Client: The target is an addiction module antitoxin from Coriobacteriia, possibly one domain of it, and the binder is a nanobody.

Target: MTSGAAKQLQSLDRKTLLLVSELIERLDGCENPCMLPNAKKLQGVKNGWRWRSGTYRVLGTVDGSRITIEVFKIGHRRDVYRGL

Starting nanobody: QVQLQESGGGLVQAGGSLRLSCAASGSLSKIIYMGWYRQAPGKEREFVATILSPRVAAYADSVKGRFTISRDNAKNTVYLQMNSLKPEDTAVYYCAVLLLGPSPENPSYQYWGQGTQVTVSS

Folding the sequences together gives this model.
């Protein structure tokens, strides 16, 4: 039962889907997506990068012109689990 | 109304290759992704690969390095090139499209094809 990027996308609200779609379009249209201001190289992951948009992040690898998405991370830096 | 037409399934020996195709037509809103899922007998339908744009894709760990998803933007057609096939890849492969929904209450709609059988013999 593998959870992939597509499964995460199916659970997103409409506003977030639009933001992710816009980020994907920028990645696709950019000659070098690793040079985007919202890009950061991942330590310990070969060809690994993270792109931030609002409160979510897209993690993936860049191999030539191809970008493989590994994870969408959505929400605050830390959820608040106070109540106890 | 959205129609998905799949082709390319069949019988192949282990180590072989197949290429699946799926064309989307009808009342298409903004396409978030096109992709492939599969279902073996007695198992849950599982994710295989998606393509979000011509350069941006995602893959299940079990198929990385063996399968390649691609998209023909002019035709709303997605392809799955399946190489180094194994008996465990035997399944019905379903084309899927995720469309942006019209309102916050219906954020997206997923559509499915009828499926195409892929059988990999040892």
């Amino acid at each position: 039962m593998t959870s992939g990027a597509a499964k995460q996308l199916q659970s997103l609200d409409r506003k977030t889907l639009l933001l992710v779609s816009e980020l994907i379009e920028r990645l696709d249209g950019c000659e070098n997506p690793c040079m985007l201001p919202n890009a950061k190289k991942l330590q310990g992951v070969k060809n690994g990068w993270r792109w931030r948009s609002g409160t979510y992040r897209v993690l993936g690898t860049v191999d030539g012109s191809r970008i493989t998405i590994e994870v969408f991370k959505i929400g605050h830096r830390r959820d608040v689990y106070r109540g106890l | 109304q959205v129609q998905l037409q799949e082709s390319g399934g069949g019988l192949v020996q282990a180590g072989g290759s197949l290429r699946l195709s799926c064309a989307a037509s009808g009342s298409l809103s903004k396409i978030i992704y096109m992709g492939w899922y599969r279902q073996a007998p007695g198992k849950e339908r599982e994710f295989v690969a998606t393509i979000l744009s011509p350069r941006v894709a995602a893959y299940a760990d079990s198929v990385k390095g063996r399968f390649t998803i691609s998209r023909d933007n002019a035709k709303n057609t997605v392809y799955l090139q399946m190489n180094s096939l194994k008996p465990e890849d035997t399944a019905v492969y379903y084309c899927a499209v995720l469309l942006l929904g019209p309102s916050p209450e219906n954020p997206s709609y997923q559509y499915w094809g009828q499926g195409t059988q892929v059988t990999v013999s040892s």

How does it sit?

Consultant: All structures and binding changes here are computed predictions, not measurements. Numbering runs sequentially along each chain, without an antibody scheme. The nanobody's CDR2 pairs backbone to backbone with the target around Ile67 and Ile69, and meets its Ile24 and Asp28. CDR1 reaches the target's Ala6, Leu9, Gln10, Ser21 and Glu25, while CDR3 covers the stretch from Leu9 to Leu18.

Client: What does Lys30→His/Pro102→Glu do, in CDR1 and CDR3?

Consultant: Predicted stability is essentially unchanged, so the start remains the incumbent, the design to beat. His30 keeps the hydrogen bond to the target's Ser21 but gives up the salt bridge to Glu25, suggesting that bridge is dispensable here. Either residue at 102 only grazes the target's Arg14.

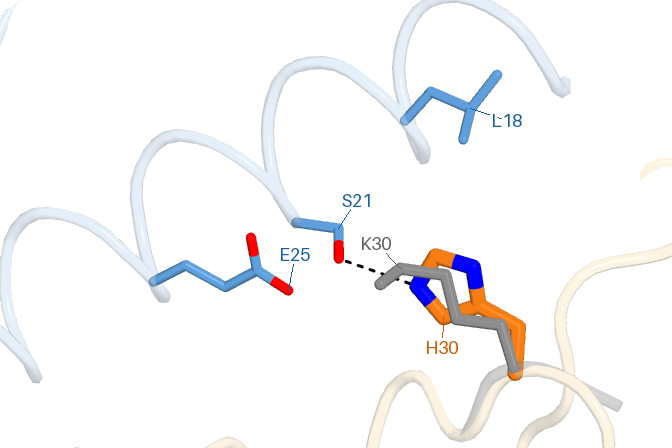
Lys30→His near the target's Leu18, Ser21 and Glu25, with old side chains gray, new ones orange and target residues blue. Here and below, any dashes link polar atoms that lie close in one sampled model; the text goes by what most predictions agree on, which may be fewer bonds.

Client: And Ser53→Thr/Leu100→Phe, in CDR2 and CDR3?

Consultant: That variant is predicted to destabilize the complex. Thr53 still hydrogen-bonds to the target's Asp28 and adds contact with Ile24, while Phe100 meets the same Arg14, Leu17 and Leu18 as leucine. The binder's Lys30 loses its bond to Ser21, but neither mutation can be singled out.

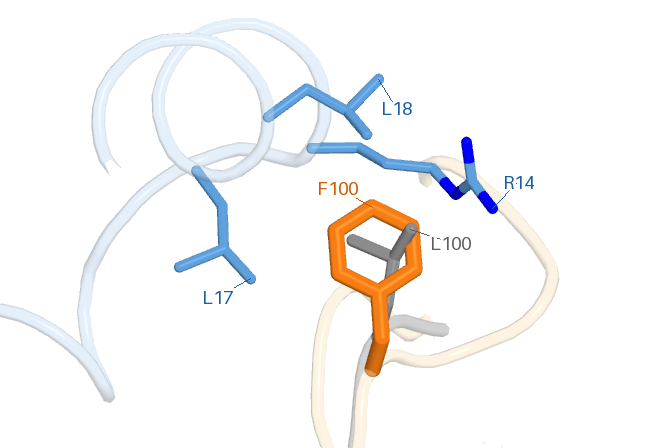
Leu100→Phe beside the target's Arg14, Leu17 and Leu18.

Client: What about Val56→Ile/Leu98→Ile?

Consultant: Destabilization is predicted. In CDR2, Ile56 extends valine's hydrophobic contacts to the target's Leu27. In CDR3, however, Ile98 loses leucine's hold on the target's Leu9 and Gln10, perhaps because branching next to the backbone changes its reach.

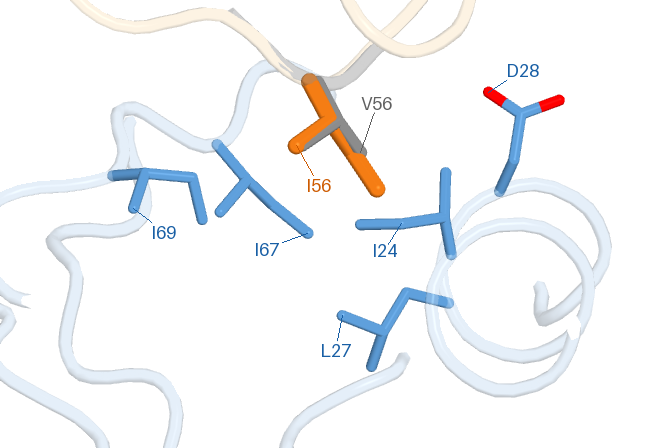
Val56→Ile among the target's Ile24, Leu27, Asp28, Ile67 and Ile69.

Client: How does Ser53→Pro/Ser103→Tyr fare?

Consultant: The pair is expected to destabilize the complex. Pro53 lies against the target's Ile24, Glu25 and Asp28 but lacks serine's hydrogen-bonding hydroxyl. Tyr103 stays peripheral in CDR3. The binder's Arg55 gains a salt bridge to Asp28, while its Lys30 and Phe47 lose contact with Ser21 and Ala6, respectively.

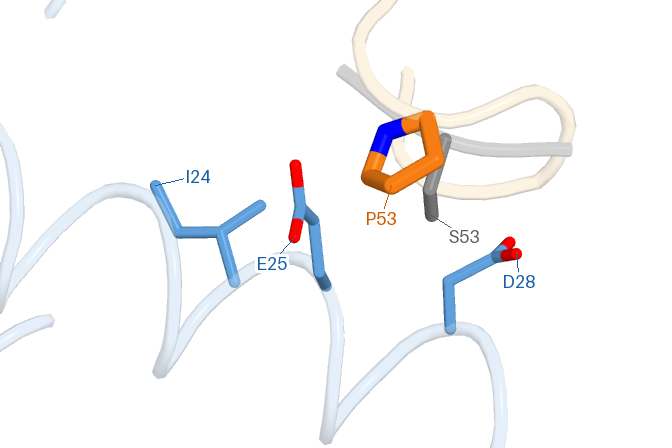
Ser53→Pro beside the target's Ile24, Glu25 and Asp28.

Client: And Gly101→Gln/Pro107→Asp, both in CDR3?

Consultant: These are predicted to destabilize it. Gln101 preserves the backbone hydrogen bond to the target's Arg14. Pro107 rests against Asp13 and Arg14, whereas aspartate hardly reaches Arg14 and forms no salt bridge. Losing the ring's fit may be the cost.

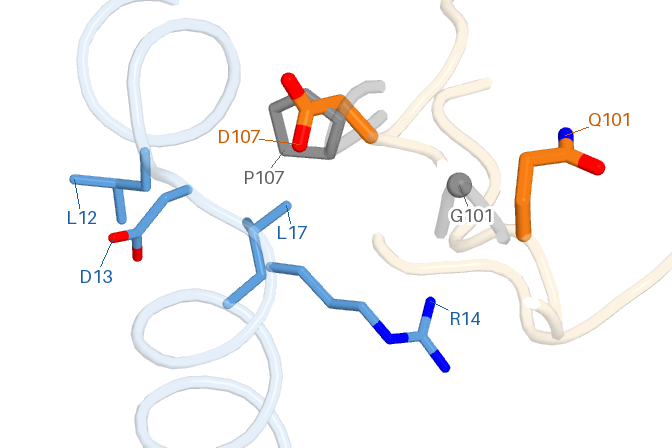
Gly101→Gln/Pro107→Asp near the target's Leu12, Asp13, Arg14 and Leu17.

Client: What happens with Leu98→Arg/Pro102→Asp?

Consultant: The prediction is about level with the incumbent, which stays. Arg98 leaves the target's Leu9 but still lies along Gln10 and bonds to its backbone. That may offset the binder's lost Tyr33 bond to Gln10 and Leu100 contact with Leu17. Asp102 remains marginal.

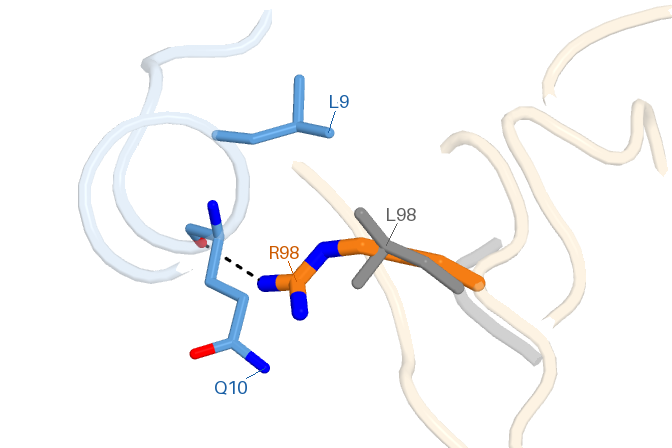
Leu98→Arg beside the target's Leu9 and Gln10.

Client: What of Leu52→Phe/Val56→Tyr in CDR2?

Consultant: The model predicts a destabilized complex. Phe52 adds the target's Ala5 and Val71 to its neighbors, and Tyr56 bonds to Leu27's backbone but leaves Ile67. The binder also loses hydrogen bonds to Ser21 and Ser65, and Phe47 parts from Ala6. The larger rings may shift the whole fit.

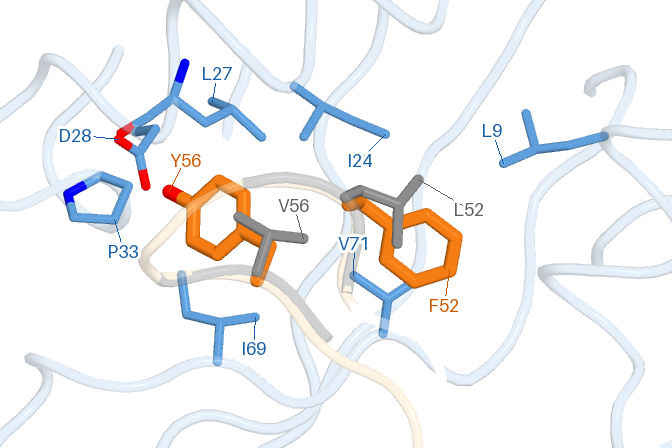
Leu52→Phe/Val56→Tyr among the target's Leu9, Ile24, Leu27, Asp28, Ile69 and Val71.

Client: And Pro54→Glu/Leu100→Phe?

Consultant: Together they are predicted to destabilize the complex. Glu54 gains a backbone hydrogen bond to the target's Asp28, which proline only brushes, and Phe100 keeps leucine's partners. The contacts don't explain the result, though placing an acid near Asp28 could be unfavorable.

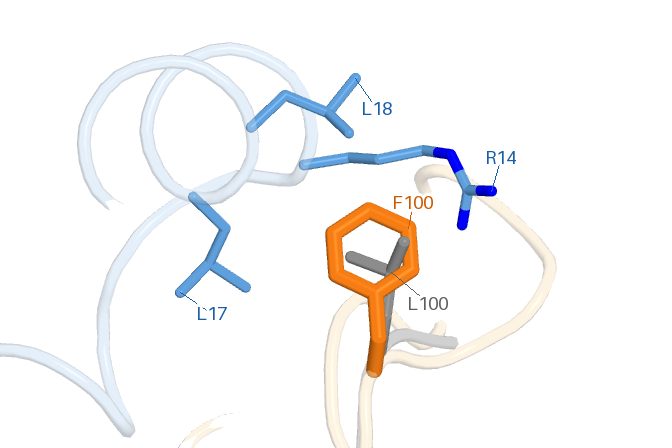
Leu100→Phe against the target's Arg14, Leu17 and Leu18.

Client: What does Ser53→Lys/Tyr59→Pro do in CDR2?

Consultant: It is predicted to stabilize the complex and becomes the incumbent. Lys53 trades serine's bond to the target's Asp28 for a salt bridge with Glu25, and lies along Ile24, Glu25 and Asp28. A long, positive side chain plausibly suits this acidic helix face. Pro59 keeps tyrosine's contact with Thr68 and may contribute too.

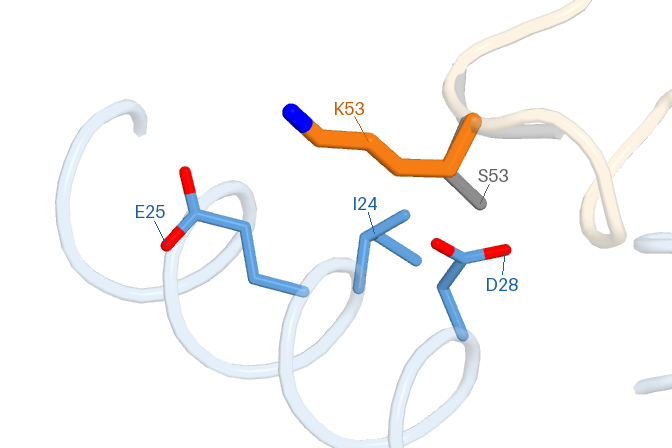
Ser53→Lys beside the target's Ile24, Glu25 and Asp28.

Client: On that background, what about Tyr33→Phe/Leu98→Ser?

Consultant: Strong destabilization is predicted, and the binder cannot be placed reliably. In the incumbent, CDR1's Tyr33 hydrogen-bonds to the target's Gln10, and Leu98 covers Leu9 and Gln10. Removing both the hydroxyl and leucine's bulk may undermine that patch.

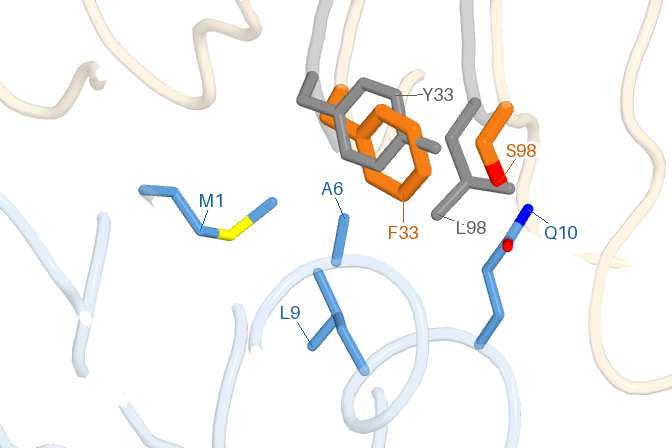
Tyr33→Phe/Leu98→Ser with the target's Ala6, Leu9 and Gln10.

Client: And Ile32→Phe/Lys53→Asn?

Consultant: This is expected to destabilize the complex severely, leaving its arrangement uncertain. Asparagine cannot form lysine's salt bridge to the target's Glu25, and phenylalanine may be too bulky where CDR1's Ile32 meets Leu17.

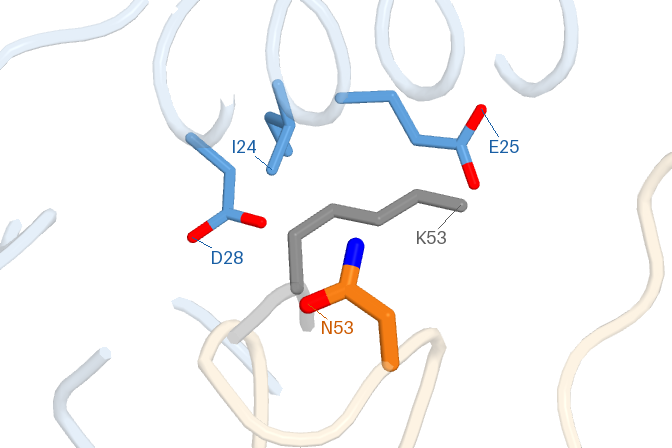
Lys53→Asn with the target's Ile24, Glu25 and Asp28.

Client: How about Arg55→Leu/Val56→Trp?

Consultant: The prediction is a large destabilization. Arg55 hydrogen-bonds to the target's backbone at Asp28, Cys30 and Ser65, which leucine's side chain cannot do. Backbone pairing at 55 moves from the target's Ile67 to Ile69, and Trp56 exchanges Asp28 and Ile67 for Leu27 and Val71.

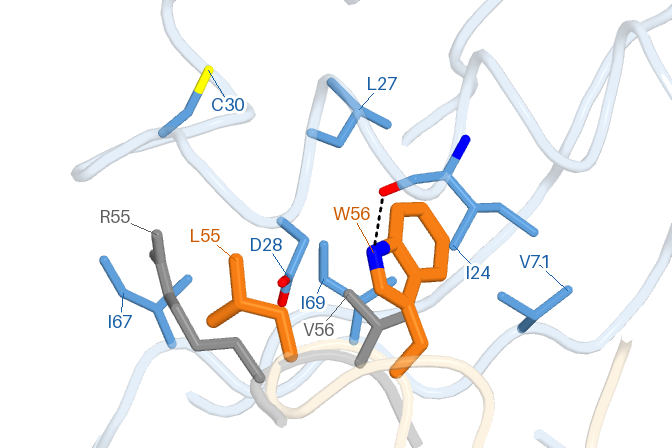
Arg55→Leu/Val56→Trp among the target's Ile24, Leu27, Asp28, Cys30, Ile67, Ile69 and Val71.

Client: What about Pro54→Arg/Ala57→Ser, both in CDR2?

Consultant: This variant is predicted to stabilize the complex, so it takes over as incumbent. Arg54 gains a backbone hydrogen bond to the target's Asp28. Glu54 makes that bond too, so charge may matter more. Ser57 pairs with the target's Ile69 and Val71 instead of Ile67 and Ile69, and the binder's Pro59 now meets Glu70. This shifted pairing could also help.

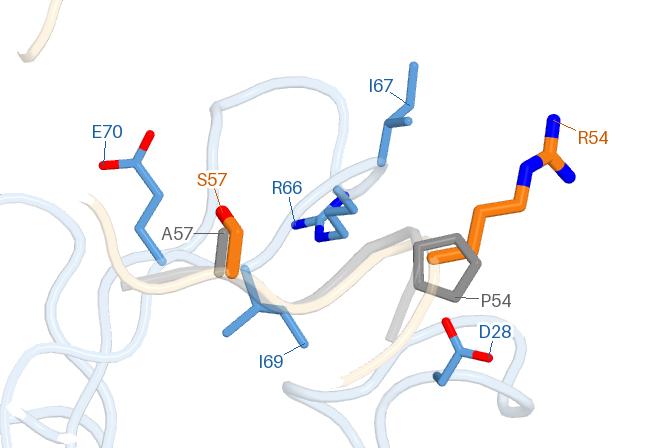
Pro54→Arg/Ala57→Ser near the target's Asp28, Arg66, Ile67, Ile69 and Glu70.

Client: From there, what does Ile32→Ser/Arg55→Glu do?

Consultant: It is predicted to destabilize the complex sharply, with no trustworthy docking geometry. Serine removes isoleucine's hydrophobic bulk from the target's Leu9 and Leu17. Glutamate cannot donate arginine's side-chain hydrogen bonds, and probably repels the target's Asp28.

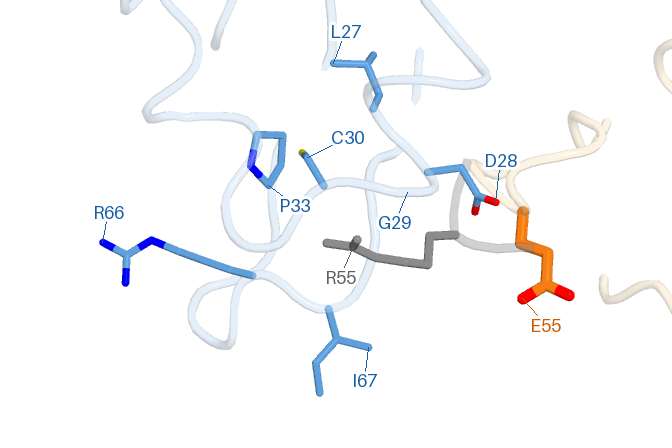
Arg55→Glu, laid onto the earlier design's pose, near the target's Leu27, Asp28, Cys30, Arg66 and Ile67.

Client: And Pro59→Asp/Ser103→Arg?

Consultant: The complex is predicted to be destabilized. Asp59 abandons the target's Glu70 and only skims Thr68, while the framework's Lys64 loses its salt bridge to Glu70. Repulsion between the acids is a plausible cause. Arg103, like serine, hardly engages the target.

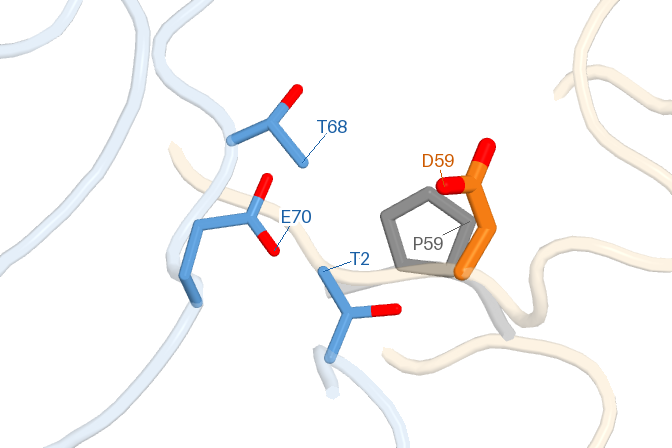
Pro59→Asp near the target's Thr68 and Glu70.

Client: What of Ile32→Val/Pro107→Tyr?

Consultant: Marked destabilization is predicted. The shorter Val32 keeps the target's Leu17 but loses Leu9, and Tyr107 finds no lasting replacement for proline's contacts with Asp13 and Arg14. Either loss could matter.

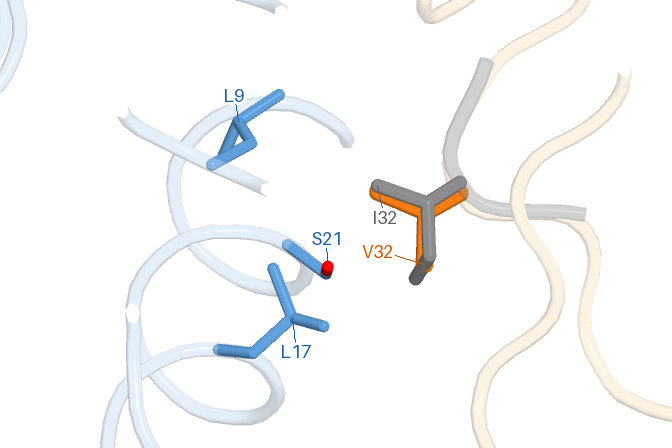
Ile32→Val near the target's Leu9, Leu17 and Ser21.

Client: And Lys53→Arg/Pro107→Met?

Consultant: They are predicted to destabilize the complex greatly. Arg53 retains the salt bridge to the target's Glu25 but loses Ile24, while Met107 keeps Asp13 and loses Arg14. Preserving the charge is apparently insufficient, though the proline replacement could be responsible.

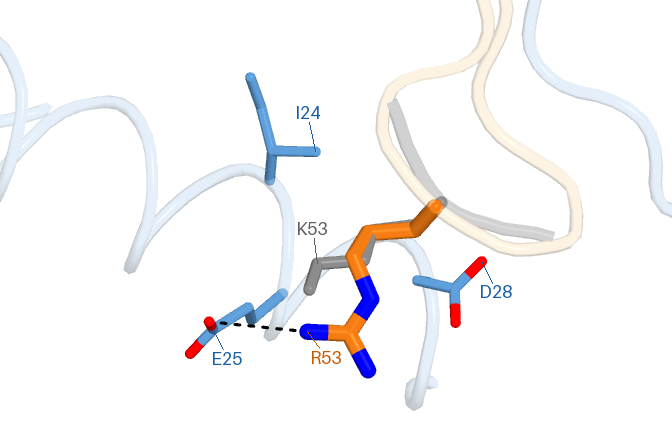
Lys53→Arg beside the target's Ile24, Glu25 and Asp28.

Client: Which design comes out best?

Consultant: The incumbent, carrying Ser53→Lys/Pro54→Arg/Ala57→Ser/Tyr59→Pro, all in CDR2. It is predicted to form a far more stable complex than the start, with a confidently modelled interface.

Its sequence: QVQLQESGGGLVQAGGSLRLSCAASGSLSKIIYMGWYRQAPGKEREFVATILKRRVSAPADSVKGRFTISRDNAKNTVYLQMNSLKPEDTAVYYCAVLLLGPSPENPSYQYWGQGTQVTVSS

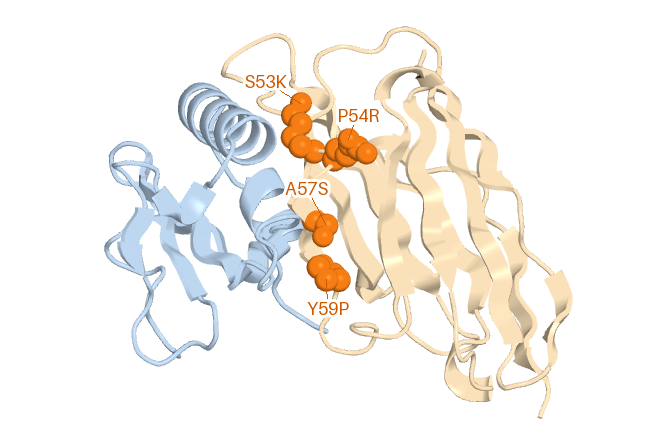
The whole final complex, with the target pale blue, the binder pale orange and side chains differing from the start as orange spheres.

Client: So what does this target want from a binder?

Consultant: The predictions favor a positive CDR2 against the target's Glu25 and Asp28: lysine at 53, arginine at 54, and Arg55 bonding to the target's backbone. They favor Ser57 pairing along the target's strand, with Pro59 and Lys64 at its Glu70. Hydrophobic contacts come from the binder's moderately sized Ile32, Leu52, Val56 and Leu100, while Tyr33 and Leu98 hold the target's Leu9 and Gln10, and Pro107 meets its Asp13 and Arg14.

They disfavor acids at binder positions 54, 55 and 59, aromatic rings at 52, 56 and 100, and replacing Ile32 or Pro107. Position 102 looks tolerant. Every variant changes two residues, so these single-position preferences remain inferences.